The starting design is an antibody Fv that sits against a mostly helical face of a DUF721 domain-containing protein from a Gammaproteobacteria bacterium. Every structure and binding outcome here comes from computation rather than experiment.

Target: MKKISSFLPKHVINKQDLLTHINTQLNHILEDKLKTKVTITSIKDNILIVFCEDSSVATLMRFEKHRYLKLLNQNSRIKILDMKICI

Starting design: VH: QVQLVQSGAEVKKPGASVKVSCKASGYTFTLYPMHWVRQAPGQGLEWMGTIFDPLGYINYAQKFQGRVSMTRDTSTSTVYMELSSLRYEDTAVYYCARDEFVKADDDDDDYYDTILYWGQGTLVTVSS VL: QSVLTQPASVSGSPGQSITISCTGTSSDDGDYVSVSWYQQHPGKAPKLMIYEDNKRPSGVSSRFSGSKSGNTASLTISGLQAEDEADYYCFSETLSGQRVFGGGTKLTVL

Binder residues carry H: or L: for the heavy or light chain, and unprefixed residues belong to the target. Numbering is sequential along each chain.

The target's Phe63 is surrounded by side chains from all three heavy CDRs and by L:Arg99, which also forms a salt bridge with Glu64. CDR-H2 covers Ser56, Thr59 and Leu60, CDR-H3 reaches Arg62 and Lys84, and the light chain lies along His66, Arg67 and Lys70. Each variant is compared with the parent sequence, meaning the best design so far.

Probably, H:Asp113Gln/L:Tyr32Arg leaves the binder holding the target far less tightly. In the parent sequence, H:Asp113 in CDR-H3 touches Phe63, and L:Tyr32 in CDR-L1 makes a backbone hydrogen bond to Lys70. An arginine near that lysine could be repelled, but the variant has no reliable pose, and neither swap can be singled out.

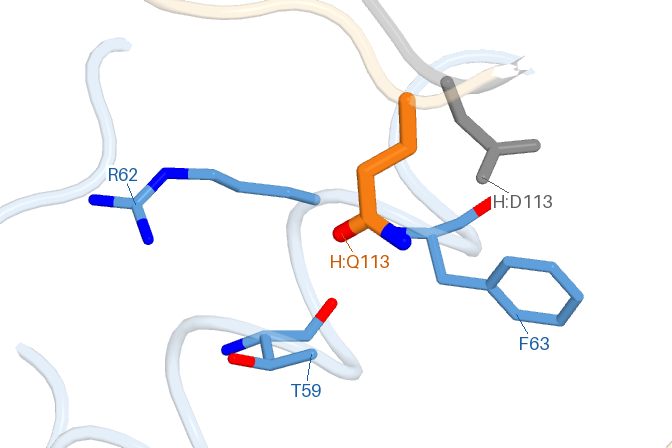
H:Asp113Gln near Thr59, Arg62 and Phe63, with the old side chain in gray, the new one in orange and target residues in blue. Dashes in these pictures mark polar contacts in a single prediction; the text follows the consensus of the predictions, so the two can differ.

What L:Val33Phe/L:Arg99Gly does to predicted binding is reduce it sharply. L:Val33 normally rests against His66 and Lys70, where a phenyl ring may not fit. Glycine in CDR-L3 meanwhile removes the side chain that meets both Phe63 and Glu64. The modelled complex is too uncertain to show new contacts.

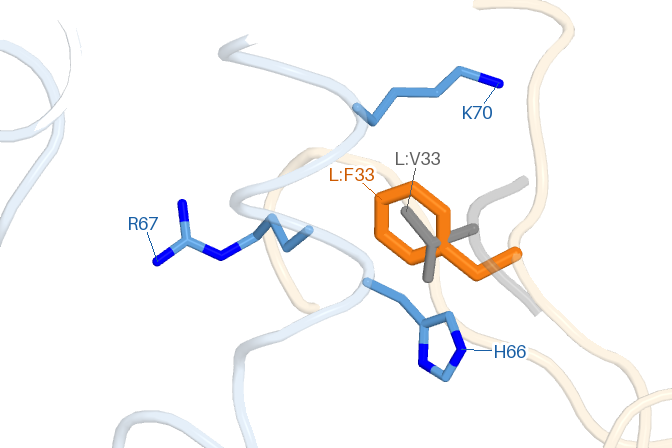
L:Val33Phe beside His66, Arg67 and Lys70.

The binder is next changed by L:Val33Gly/L:Ser96Asp, and a large predicted impairment follows, again without a dependable pose. L:Ser96 only grazes Arg67, whereas glycine strips away the valine's packing and may loosen CDR-L1. Either swap could contribute.

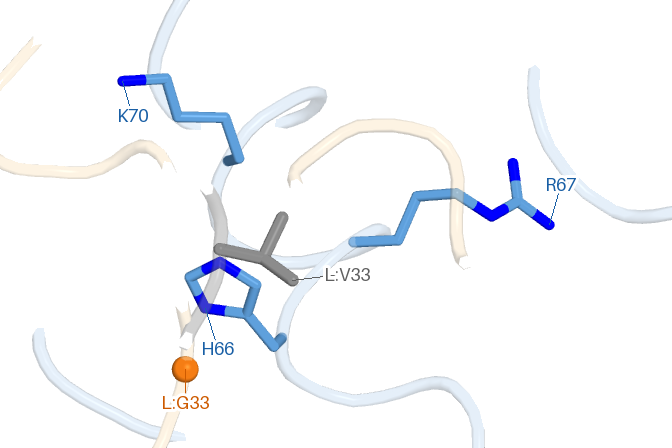
L:Val33Gly with His66, Arg67 and Lys70.

Summary for L:Ser34Asn/L:Arg99Leu: a predicted setback. Asparagine keeps the serine's contact with His66, but leucine hardly reaches Phe63 and cannot pair with Glu64, which plausibly explains the drop. Elsewhere, the salt bridge from H:Asp109 to Lys84 disappears, as does a close approach of like charges between L:Lys68 and Lys70.

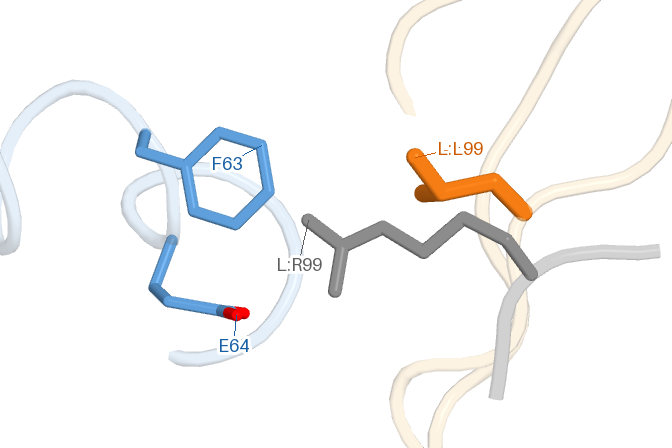
L:Arg99Leu next to Phe63 and Glu64.

Think of L:Tyr32Phe/L:Arg99Lys as a downgrade to modelled binding. L:Phe32 retains the backbone hydrogen bond to Lys70, and L:Lys99 still leans on Phe63, yet the Glu64 salt bridge is gone. Although the swaps are not separated, this suggests that positive charge alone is insufficient, and that arginine's reach and broad guanidinium group matter.

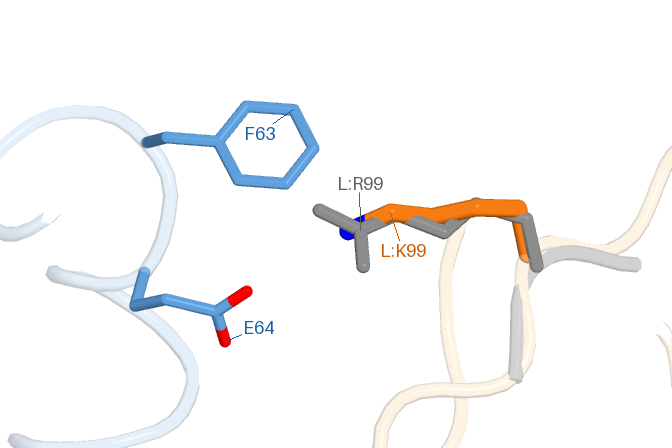
L:Arg99Lys next to Phe63 and Glu64.

H:Tyr111Thr is predicted to leave the binder holding on about as tightly. The CDR-H3 tyrosine lies against Arg62, while the shorter threonine only brushes Arg62 and Lys65. The H:Asp109 bridge to Lys84 also goes, so neither it nor the ring seems essential. With no gain, the swap is not kept.

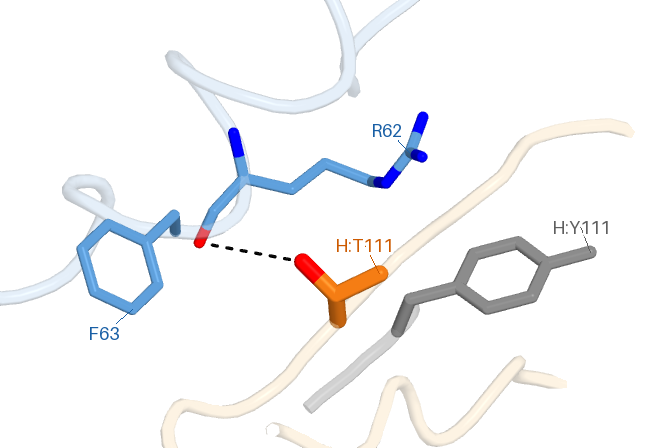
H:Tyr111Thr near Arg62 and Phe63.

Relative to the parent sequence, H:Phe52Tyr/H:Tyr111Phe reduces computed binding. In CDR-H2, H:Tyr52 stays on Thr59 and Leu60 but trades packing against Ser56 for a hydrogen bond to its backbone. H:Phe111 makes only glancing contact with Arg62 and Lys65, and the Lys84 bridge is lost. Since similar losses are tolerated with H:Thr111, suspicion falls on the new hydroxyl, whose hydrogen bond may not repay the cost of shedding water.

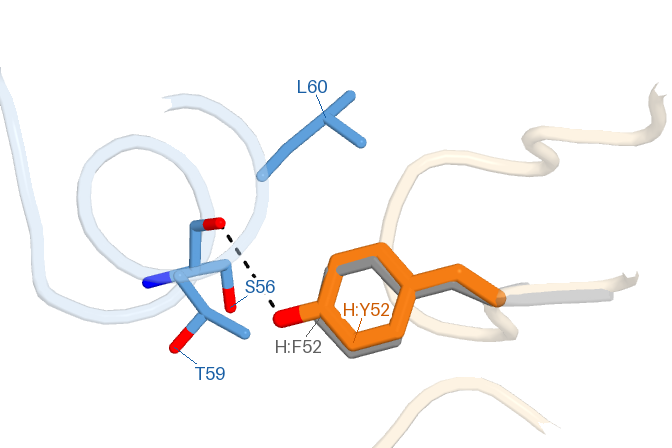
H:Phe52Tyr beside Ser56, Thr59 and Leu60.

The binder is changed by H:Tyr57Trp/H:Asp99Glu, and what follows is a predicted enhancement. The CDR-H2 tryptophan keeps the tyrosine's contacts with Leu60 and Phe63, but hydrogen bonds to Glu31 instead of Glu64. H:Glu99 touches Phe63 as the aspartate did. Further along CDR-H3, H:Tyr112 replaces H:Tyr111 against Arg62, H:Asp109 loses its bridge, and H:Asp110 leaves the like-charged Asp82 to settle against Lys84. Both the broader ring and the rearranged loop could help, so the credit stays with the pair. Both swaps enter the parent sequence.

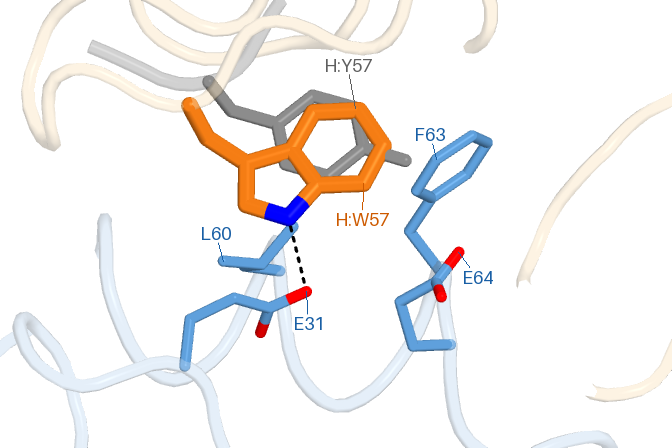
H:Tyr57Trp among Glu31, Leu60, Phe63 and Glu64.

Summary for H:Ala104Ser: a neutral change in predicted binding. Neither side chain makes lasting contact with the target from this part of CDR-H3, so the hydroxyl presumably has little to offer. Alanine stays.

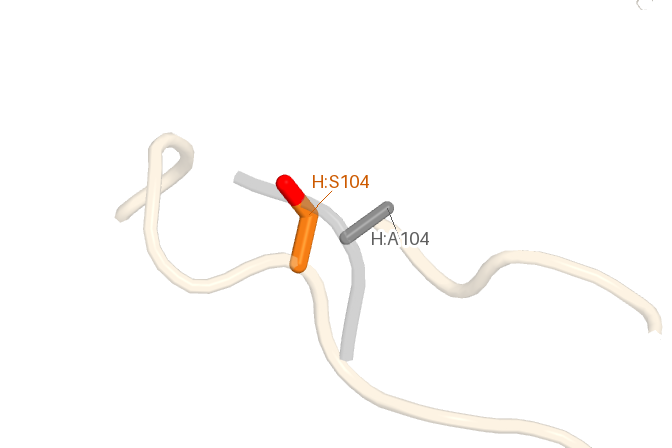
H:Ala104Ser, with no target residue close enough to draw.

Think of H:Pro33Arg/H:Pro54Glu as a severe downgrade to expected binding. H:Pro33 in CDR-H1 sits against Phe63, and H:Pro54 in CDR-H2 just skims Ser56. The variant cannot be placed with confidence. Bringing charges to a largely nonpolar patch could be costly, as could freeing two loops from their prolines.

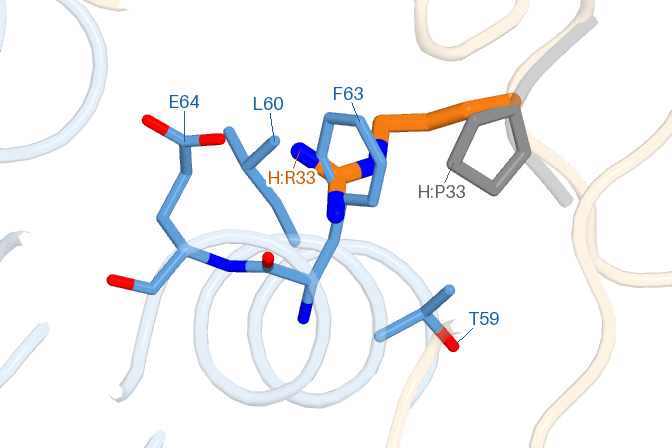
H:Pro33Arg laid onto the parent's pose, with Thr59, Leu60, Phe63 and Glu64.

Probably, L:Asp29Gly leaves modelled binding about as tight as before. This CDR-L1 position has no steady target partner in either form. Nearby L:Asp31 picks up a contact with Lys70, to no evident benefit, and the parent sequence stands.

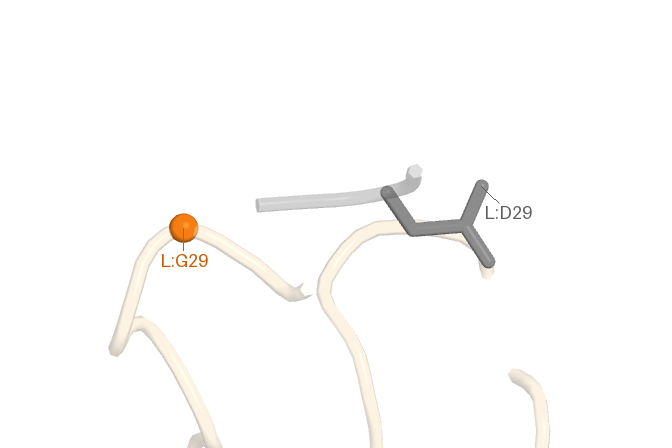
L:Asp29Gly, with the old binder laid onto the new pose and no target residue near enough to draw.

What H:Pro33Phe does to predicted binding is improve it. Where proline meets only Phe63, phenylalanine spans Thr59, Leu60 and Phe63. H:Leu31 also comes to rest on Ser55 and Ser56, while H:Thr50 loses touch with Phe63. This single swap earns the credit, most likely by covering more of the helix's nonpolar face, and it joins the parent sequence.

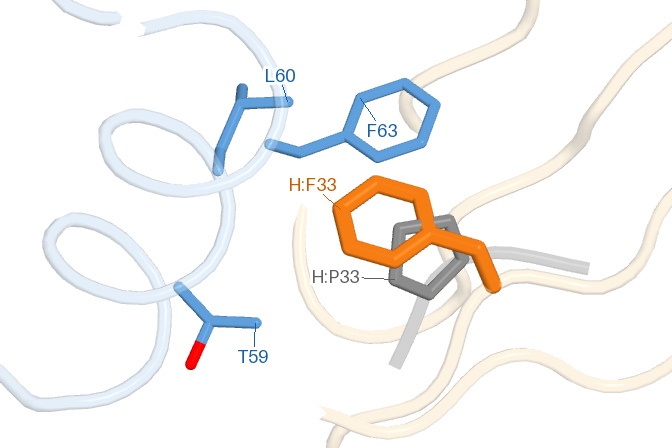
H:Pro33Phe beside Thr59, Leu60 and Phe63.

With the change H:Asp110Tyr/L:Val33Asp, what follows is a large impairment of computed binding. In the current parent sequence, H:Asp110 forms a salt bridge with Arg62, nestles against Lys84 and Ile85, and hydrogen bonds to the Ile85 backbone. L:Val33 now lies against His66 and Arg67. Tyrosine cannot supply that salt bridge, and aspartate is a poor substitute for valine's nonpolar surface. Without a trustworthy pose, both remain possible causes.

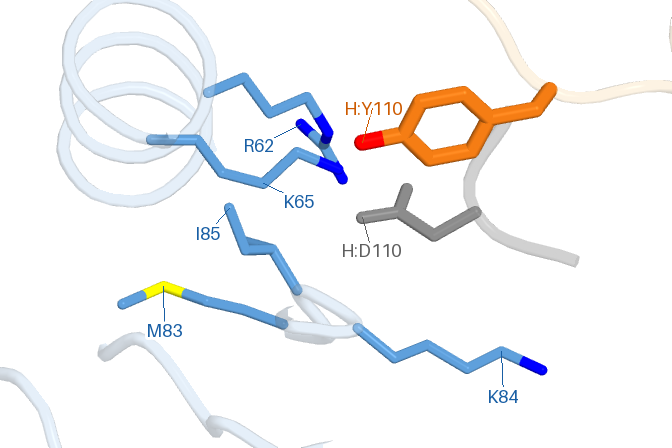
H:Asp110Tyr laid onto the parent's pose, near Arg62, Lys84 and Ile85.

Summary for H:Asp113Ala: a major predicted setback. The aspartate has no steady target contact at this stage, whereas alanine does touch Phe63. Around it, H:His35 loses Phe63, H:Phe33 loses Thr59, and H:Leu31 exchanges Ser55 for Thr59. These shifts hardly explain so large a drop. The aspartate may help shape the base of CDR-H3, which would also fit the earlier variant containing H:Asp113Gln.

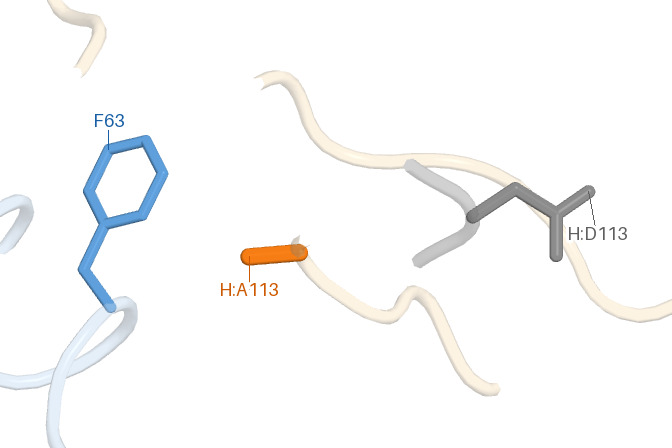
H:Asp113Ala near Phe63, with the old binder laid onto the new pose.

Think of H:Phe33Tyr as a steep downgrade to predicted binding. One hydroxyl is added to the ring that covers Thr59, Leu60 and Phe63, and the complex no longer has a convincing pose. The site probably lacks either room or a hydrogen bond partner for a polar tip.

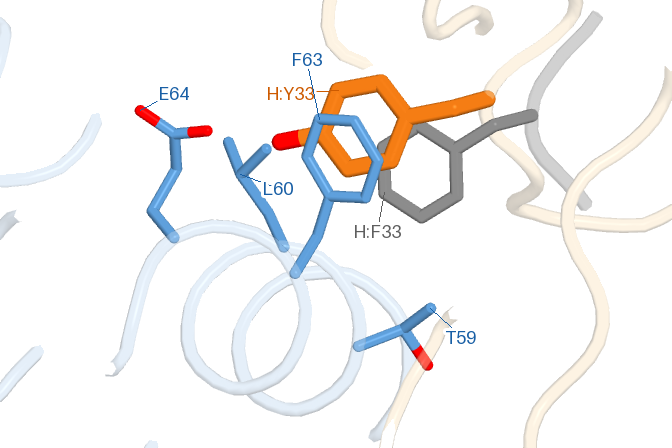
H:Phe33Tyr laid onto the parent's pose, with Thr59, Leu60, Phe63 and Glu64.

The best design overall carries H:Pro33Phe/H:Tyr57Trp/H:Asp99Glu and is predicted to bind far better than the start.

Final design: VH: QVQLVQSGAEVKKPGASVKVSCKASGYTFTLYFMHWVRQAPGQGLEWMGTIFDPLGWINYAQKFQGRVSMTRDTSTSTVYMELSSLRYEDTAVYYCAREEFVKADDDDDDYYDTILYWGQGTLVTVSS VL: QSVLTQPASVSGSPGQSITISCTGTSSDDGDYVSVSWYQQHPGKAPKLMIYEDNKRPSGVSSRFSGSKSGNTASLTISGLQAEDEADYYCFSETLSGQRVFGGGTKLTVL

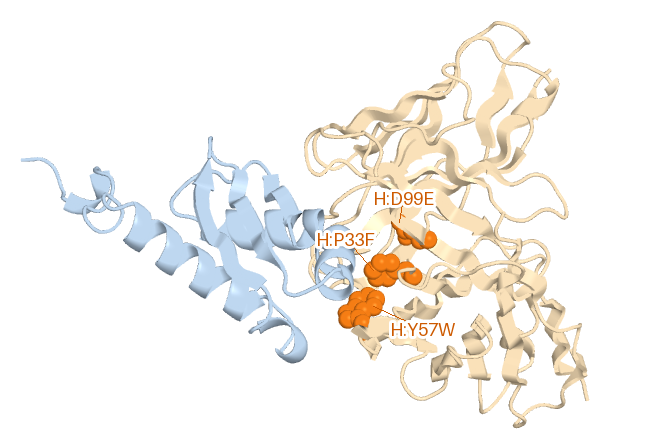
The whole final complex, with the target in pale blue, the binder in pale orange and the side chains that differ from the start as orange spheres.

For this target, the predictions favor broad aromatic coverage of Thr59, Leu60 and Phe63. That means phenylalanine at H:33 and H:52, with tryptophan at H:57 accompanied by glutamate at H:99. Around that core, they favor keeping L:Arg99 paired with Glu64, H:Asp110 paired with Arg62, and the compact, nonpolar L:Val33 against His66, although the evidence for these three and for H:Phe52 comes from double swaps. H:Asp113 is worth keeping even without a steady contact, while H:104, H:111 and L:29 each tolerate a single swap.

The predictions argue against adding hydroxyls or charges at H:33 and H:52's nonpolar patch, shortening the arginine at L:99, and assuming that a residue is free to change just because it does not touch the target.